Recognition of archaeal Rpo11 by an antibody Fv

A helical glutamine stood at the centre of the site on Rpo11, a subunit of the archaeal DNA-directed RNA polymerase, and all three heavy-chain binding loops of the starting antibody touched it. Every structure and outcome here was predicted by computation, and none was measured.

Target: MSREGKTLRLGLKNHSTTIIEPLIQELNQNEDVEYCRYIVDHPDLDDPYLEVRVRNGTPEEALKKASAAVGEYFSSISE

Starting Fv: VH: QVQLVQSGAEVKKPGASVKVSCKAFGYNFTFYEIHWVRQAPGQGLEWVGWISPYRGYTNYAQKFQGRVTMTRDTSISTAYMELSRLRSDDTAVYYCARFTFIQQGIDIWGQGTMVTVSS VL: DIQMTQSPSSVSASVGDRVTIACRASESIENFLNWYQQRPGKAPQLLIYAASRLQSGVPSRFSGSGSGTDFTLTINSLQPEDFATYYCQQTFGKRFTFGGGTKLEIK

Folding the sequences together gives this model.
Amino acid sequence: MSREGKTLRLGLKNHSTTIIEPLIQELNQNEDVEYCRYIVDHPDLDDPYLEVRVRNGTPEEALKKASAAVGEYFSSISE
Amino acid sequence: QVQLVQSGAEVKKPGASVKVSCKAFGYNFTFYEIHWVRQAPGQGLEWVGWISPYRGYTNYAQKFQGRVTMTRDTSISTAYMELSRLRSDDTAVYYCARFTFIQQGIDIWGQGTMVTVSS
Amino acid sequence: DIQMTQSPSSVSASVGDRVTIACRASESIENFLNWYQQRPGKAPQLLIYAASRLQSGVPSRFSGSGSGTDFTLTINSLQPEDFATYYCQQTFGKRFTFGGGTKLEIK
């Protein structure tokens, strides 16, 4: 995980692609988020990462809010 | 199998509205955006907008603001696009399509719905 | 909105030819550029995503290149089934846009 100004890059290891899709949906709906993108630099060598850039606040705050919303959804269907 | 199945062809008069449905099969409907793309006869592809089925968020192309409404019913895994105040240049095939952020692109297309607007 | 310009609008070529189609964005879209193939009477199909990555099942004679504003789709050793219209699409901005299309016709 690395931060540069308004942009955060979060490495994704051993992730489920179906979990990432709703997470990105939540981030891209946030008014404080300029963009959220799934990036693979070299598909054979590199892990994918999430790039989150915000207009306001911090990308960590936006990510935490989106993760909580997605976590509540999955918690409600898994119980 | 993963697929999107759209409602049948429509013939409308100018000034009317049309509502096209798009039913998803074989995947979790709420996890992926549904995009709508149209193609007038002999013309190129034109992006209309998207809906995020999880919370119902939408984003429309500027050209369609105020005339298009995208909705969904998650209980039947179905997205809808309604276009109002139809005019003859709205005659087109309307596609629904699944968008995936992993590819940042559309990986599954519906079969298309022909909407004809004529007096 | 980001405008996408495709060229040429049509191209005539023979089986076995190498064909190159260009797509230009009005501002940088990094590598968020997709290519779609549409055969007559059919829905489009994803061919290439992230400017250069082949979708599963796409033959290796297709390749994409470019980043920023200038992108190309190349078909090596054209086959009869490649007779179609090709569209680029940017997915960088909040609102997506397609290029005008390039119709590939057989000589």

Antibody residues are marked HC (heavy chain) or LC (light chain) and numbered sequentially along each chain; unmarked residues are the target's. Around that glutamine, Gln25, CDR-H1 lay against Tyr73 and Phe74, CDR-H2 faced Glu26 and Gln29, and CDR-H3 hydrogen-bonded to Glu21. The light chain covered Arg37, on a strand.

The first mutant carried tryptophan in place of HC Tyr32, arginine in place of HC Tyr57 and asparagine in place of HC Phe99. It was inferior by the score. The tyrosines had rested against Glu21 and Gln29, respectively, and the phenylalanine had grazed Glu21. The mutant could not be placed reliably on the target, so the cause remained unclear. The starting Fv stayed as the parent sequence, the best design so far, on which the next mutations were made.

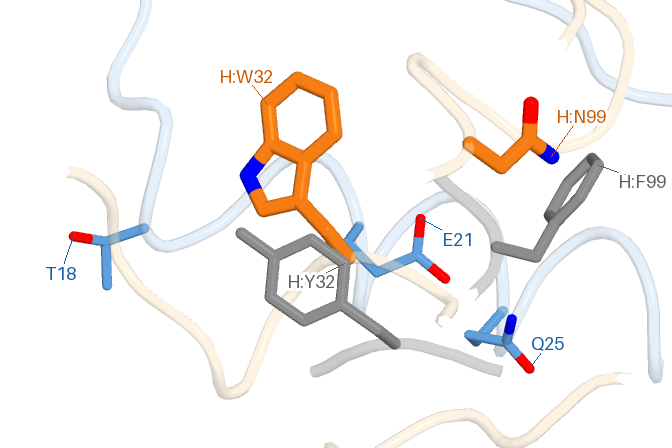
Tryptophan in place of HC Tyr32 and asparagine in place of HC Phe99, with Thr18, Glu21 and Gln25 (old side chains gray, new ones orange, target residues blue). Each close-up shows one of several predicted models, with close polar atoms joined by dashes; the text follows the consensus of the predictions, so the two can differ.

Arginine in place of HC Tyr54, together with leucine in place of LC Arg53, was predicted to boost binding. The tyrosine had lain against Glu26 and Tyr73 and hydrogen-bonded to the Ala69 backbone. The new arginine formed a salt bridge with Glu26 and met Gln25 through packing and a backbone hydrogen bond, while HC Ser52 gained a bond to Gln29. LC Leu53 still touched Pro43 but lost the hydrogen bond to the Val40 backbone. Charge pairing with Glu26 was a plausible source of the gain, though neither mutation was tested alone. Both entered the parent sequence.

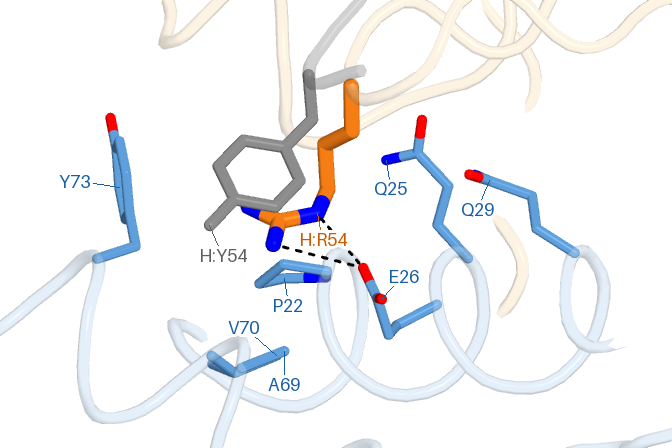
Arginine in place of HC Tyr54, with Gln25, Glu26, Ala69 and Tyr73.

With alanine in place of HC Phe31 and aspartate in place of LC Phe92, the next mutant scored as inferior. Alanine kept the backbone hydrogen bond to Gln25 but gave up the ring's contacts with Pro22, Tyr73 and Phe74. Aspartate traded packing and a backbone hydrogen bond at Arg37 for a salt bridge. The added charge pairing apparently did not repay the loss of two aromatic rings.

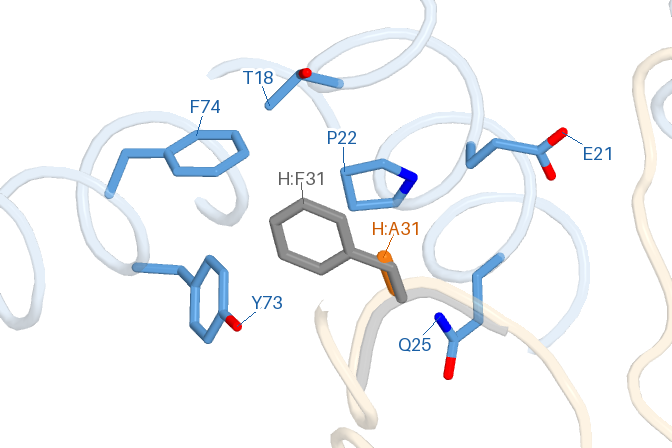
Alanine in place of HC Phe31, with Pro22, Gln25, Tyr73 and Phe74.

Valine in place of HC Thr30 and histidine in place of HC Ser52 diminished predicted binding. Valine added contact with Tyr73. Histidine lay against Gln25 and Gln29 without the serine's hydrogen bonds to them, and HC Phe31 and HC Arg54 lost their backbone bonds to Gln25. The extra bulk may have disturbed a closely fitted polar network.

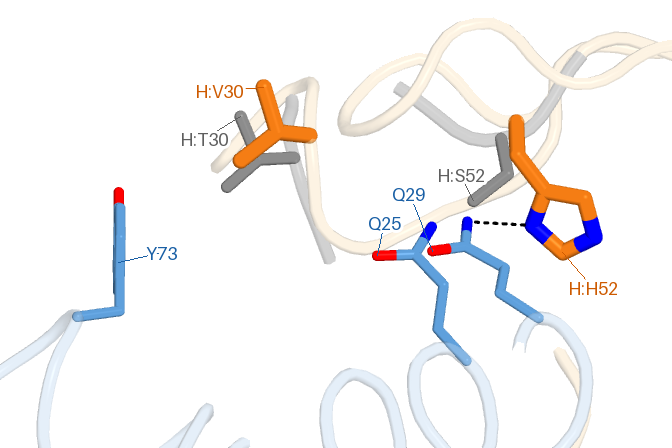
Histidine in place of HC Ser52 and valine in place of HC Thr30, with Gln25, Gln29 and Tyr73.

Glutamate in place of HC Arg54 was paired with methionine in place of HC Phe101, and the result was far inferior by the score. The salt bridge to Glu26 disappeared, and the glutamate hardly reached the helix, as would be expected of one carboxylate facing another. Methionine preserved the backbone bond to Glu21 and the contact with Ile24 but no longer covered Gln25. Either loss could have contributed.

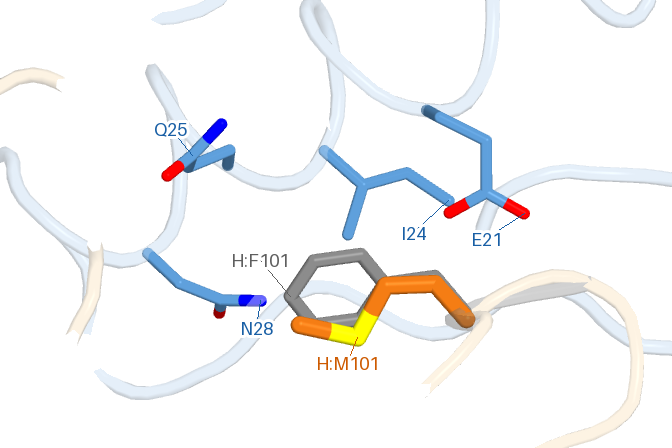
Methionine in place of HC Phe101, with Glu21, Ile24 and Gln25.

Asparagine in place of HC Arg55 and tryptophan in place of HC Phe101 gave a mutant superior by the score. The arginine had paired with Glu26 and leaned on Gln29; asparagine, whose amide can both donate and accept, hydrogen-bonded to both. Tryptophan retained the phenylalanine's contacts with Glu21, Ile24 and Gln25 and extended to Asn28 and Arg37, spanning helix and strand. HC Glu33 also settled against Gln25, although CDR-H1 gave up some other contacts. Broader packing and well-matched hydrogen bonds probably outweighed the lost salt bridge. This mutant became the parent sequence.

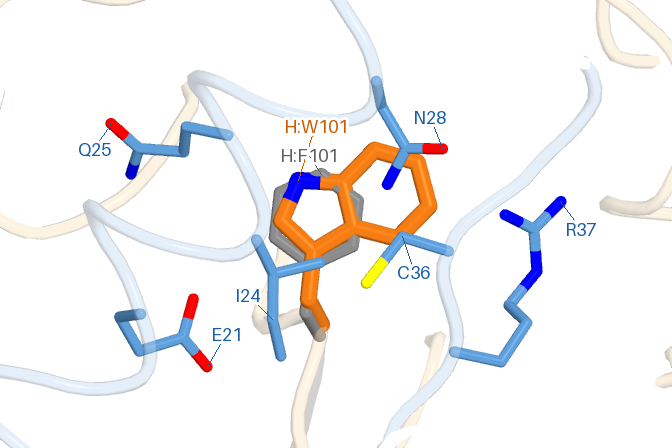
Tryptophan in place of HC Phe101, with Ile24, Gln25, Asn28 and Arg37.

Binding was predicted to diminish with lysine in place of HC Arg54 and asparagine in place of HC Phe99. Lysine reproduced the arginine's salt bridge and its packing against Pro22, Glu26 and Tyr73, but not its hydrogen bond to Gln25. Positive charge alone may have been insufficient. Alternatively, the phenylalanine, which had no consistent target contact, may have supported CDR-H3 in a way that asparagine, only brushing Glu21, could not.

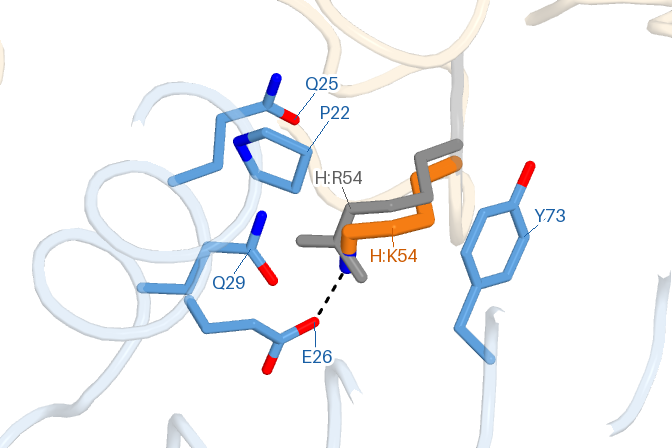
Lysine in place of HC Arg54, with Pro22, Gln25, Glu26 and Tyr73.

A mutant bearing glutamate in place of HC Ser52 and histidine in place of HC Ile102 was inferior by the score. Glutamate touched Gln25 and Gln29 but lacked the serine's hydrogen bond to Gln29, and the bonds from HC Arg54 to Gln25 and HC Asn55 to Glu26 also went. Histidine stayed against Thr17 and Tyr38 and exchanged packing on Glu21 for an added hydrogen bond. As before, a larger residue at HC 52 coincided with lost bonds nearby, suggesting crowding.

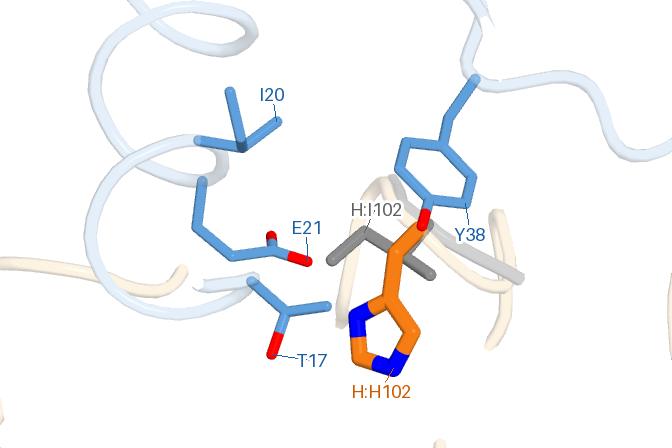
Histidine in place of HC Ile102, with Thr17, Glu21 and Tyr38.

Threonine in place of LC Phe32 and tyrosine in place of LC Phe92 left predicted binding essentially unchanged. Both positions lost contact with Tyr35 but still engaged Arg37, and LC Glu30 gained a salt bridge to that arginine. These effects may have cancelled, and the parent sequence was retained.

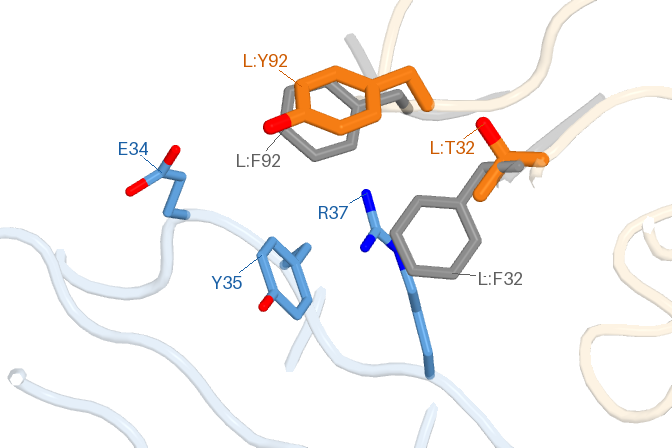
Tyrosine in place of LC Phe92 and threonine in place of LC Phe32, with Glu34, Tyr35 and Arg37.

Next came asparagine in place of HC Glu33 and serine in place of HC Asn55, which were predicted to diminish binding greatly. HC Asn33 hydrogen-bonded to Gln25 where the glutamate had simply packed, but HC Phe31 lost its backbone bond to the same residue. Serine held Gln29 and released Glu26, perhaps being too short to bridge them.

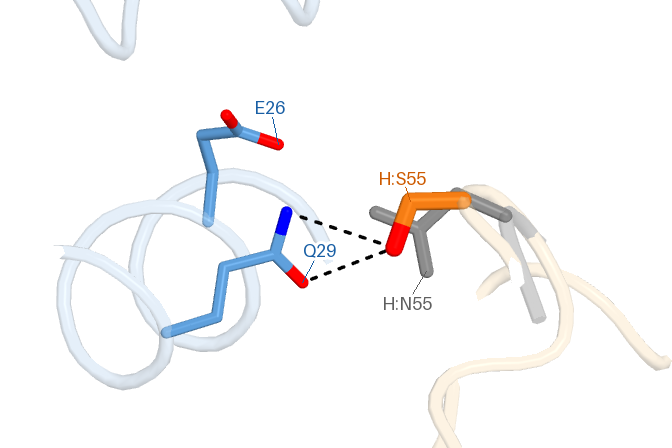
Serine in place of HC Asn55, with Glu26 and Gln29.

A triple mutant had asparagine in place of HC Phe31, lysine in place of HC Tyr32 and arginine in place of LC Leu53. By the score it was superior. The leucine had by then only skimmed Val40, whereas the restored arginine hydrogen-bonded to that backbone and lay against Pro43. HC Asn31 kept the backbone bond to Gln25 while shedding contacts with Thr18 and Phe74, and HC Lys32 left Glu21 and scarcely reached Gln25. CDR-H3 lost the hydrogen bond from HC Thr100 to Glu21 but gained packing against Glu21 and Ile20. The benefit could have come from this resettling or from the light-chain arginine. All three mutations passed into the parent sequence.

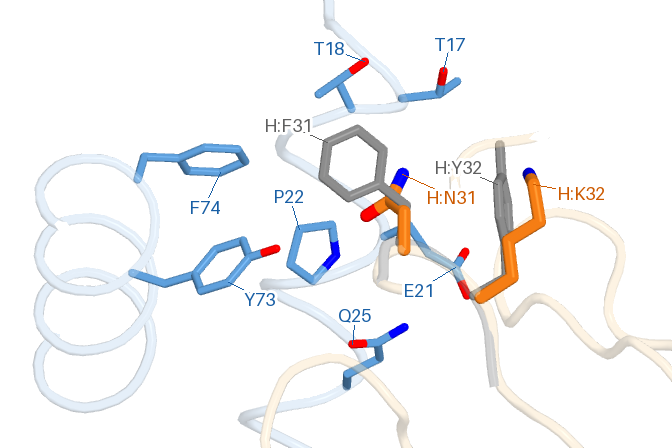
Asparagine in place of HC Phe31 and lysine in place of HC Tyr32, with Thr18, Glu21, Gln25 and Phe74.

Glutamine in place of HC Asn55, combined with proline in place of LC Phe32, proved far inferior by the score. Glutamine still bonded to Glu26 and Gln29, but the bonds from HC Ser52 to Gln29 and HC Asn31 to Gln25 were lost as others formed. Proline touched Arg37 and missed Tyr35. The longer amide may have displaced its neighbours, or proline may have distorted CDR-L1; the contacts did not account well for so large a fall.

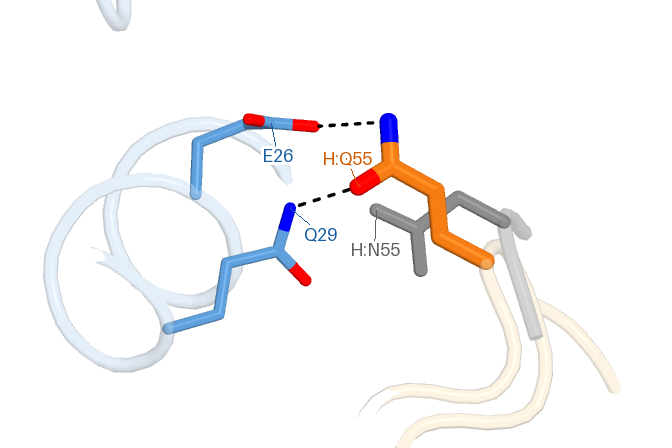
Glutamine in place of HC Asn55, with Glu26 and Gln29.

Threonine in place of HC Glu33, lysine in place of HC Ile102 and glutamate in place of LC Lys94 sharply diminished predicted binding. No dependable model of the complex emerged, leaving only the old contacts as evidence. HC Glu33 had touched Gln25, the isoleucine had nestled among Thr17, Ile20, Glu21 and Tyr38, and LC Lys94 had hydrogen-bonded to the backbones of Asn28, Asn30 and Val33. A charge was probably unwelcome in the isoleucine's partly nonpolar niche, and glutamate could not replace lysine as a donor to backbone carbonyls.

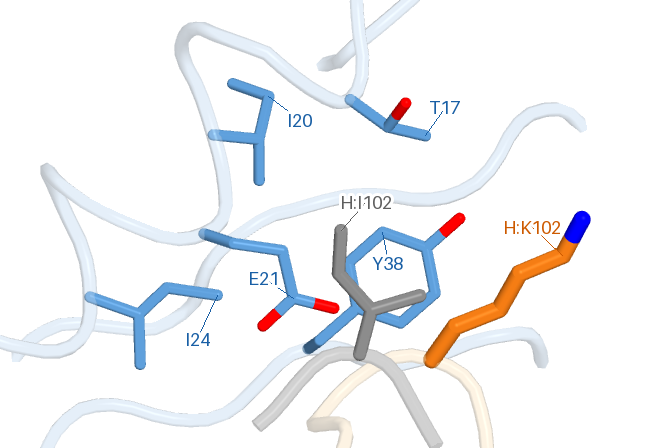
Lysine in place of HC Ile102, with Thr17, Ile20, Glu21 and Tyr38.

With histidine in place of HC Thr100 and isoleucine in place of HC Trp101, the score was inferior to that of the parent sequence. Histidine made only glancing contact with Glu21, where threonine had packed. Isoleucine still touched Glu21, Ile24 and Gln25 but lost the backbone bond to Glu21 and fell short of Asn28 and Arg37, while HC Ile102 came away from Thr17 and Ile20. New polar contacts, including a salt bridge from HC Lys32 to Glu21, seemingly failed to compensate.

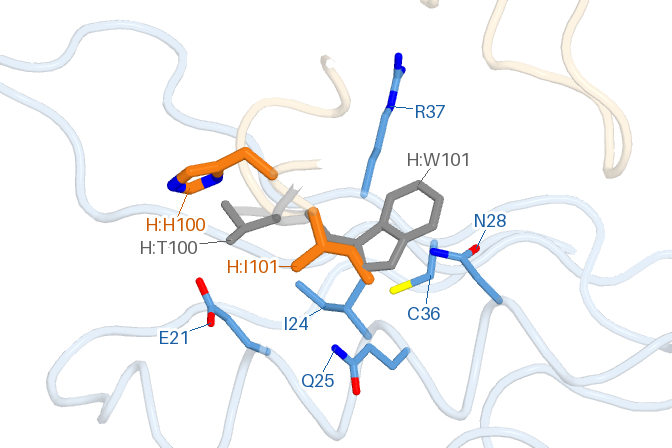
Isoleucine in place of HC Trp101 and histidine in place of HC Thr100, with Glu21, Ile24, Asn28 and Arg37.

Serine in place of HC Asn55 and tyrosine in place of HC Trp101 produced a mutant far inferior by the score. Serine again bonded to Gln29 alone. Tyrosine reached Ile24, Gln25 and Asn28 and kept the backbone bond to Glu21, but lacked the indole's packing against Glu21 and Arg37. Both mutants with HC Ser55 fared very poorly, which implicated the missing bond to Glu26 without isolating it.

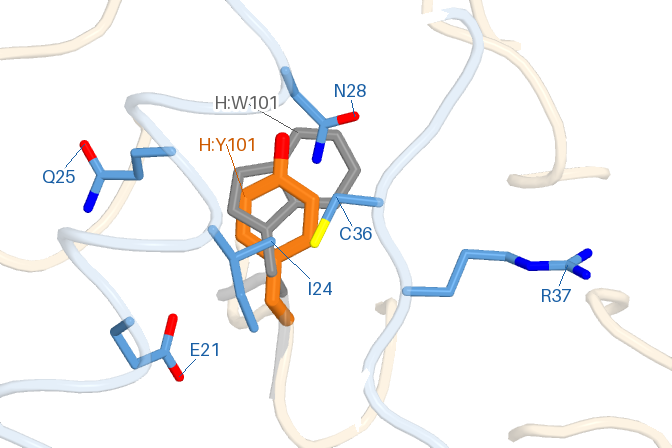
Tyrosine in place of HC Trp101, with Glu21, Ile24, Asn28 and Arg37.

The best design overall was the parent sequence carrying HC Asn31, HC Lys32, HC Arg54, HC Asn55 and HC Trp101, with the light chain back in its starting form. It was far superior to the starting Fv by the score, and its interface was modelled with confidence.

Final Fv: VH: QVQLVQSGAEVKKPGASVKVSCKAFGYNFTNKEIHWVRQAPGQGLEWVGWISPRNGYTNYAQKFQGRVTMTRDTSISTAYMELSRLRSDDTAVYYCARFTWIQQGIDIWGQGTMVTVSS VL: DIQMTQSPSSVSASVGDRVTIACRASESIENFLNWYQQRPGKAPQLLIYAASRLQSGVPSRFSGSGSGTDFTLTINSLQPEDFATYYCQQTFGKRFTFGGGTKLEIK

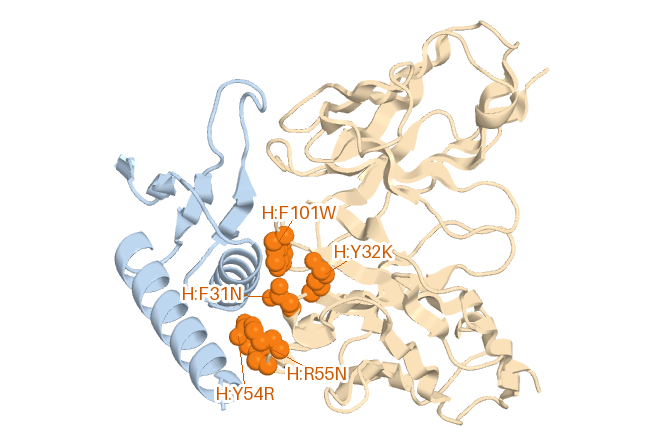
The whole final complex, with the target pale blue, the binder pale orange and side chains that differ from the start as orange spheres.

The predictions, all drawn from combined mutations, favored a closely fitted polar surface opposite Gln25, Glu26 and Gln29: a small serine at HC 52, arginine at HC 54 and a bridging asparagine at HC 55. Beside it they favored nonpolar bulk, with tryptophan at HC 101 reaching from the helix to Arg37, isoleucine at HC 102 against Thr17, Ile20 and Tyr38, and both backbones bonded to Glu21. At the margins, the preferred design offered the target backbone hydrogen-bond donors at LC 53 and LC 94, while aromatic rings at HC 31, HC 32 and LC 32 were dispensable in some combinations. The predictions disfavored mutants with an acid at HC 54 facing Glu26, a larger residue at HC 52, serine at HC 55, asparagine at HC 99, a smaller side chain than tryptophan at HC 101, or a polar or charged one at HC 102.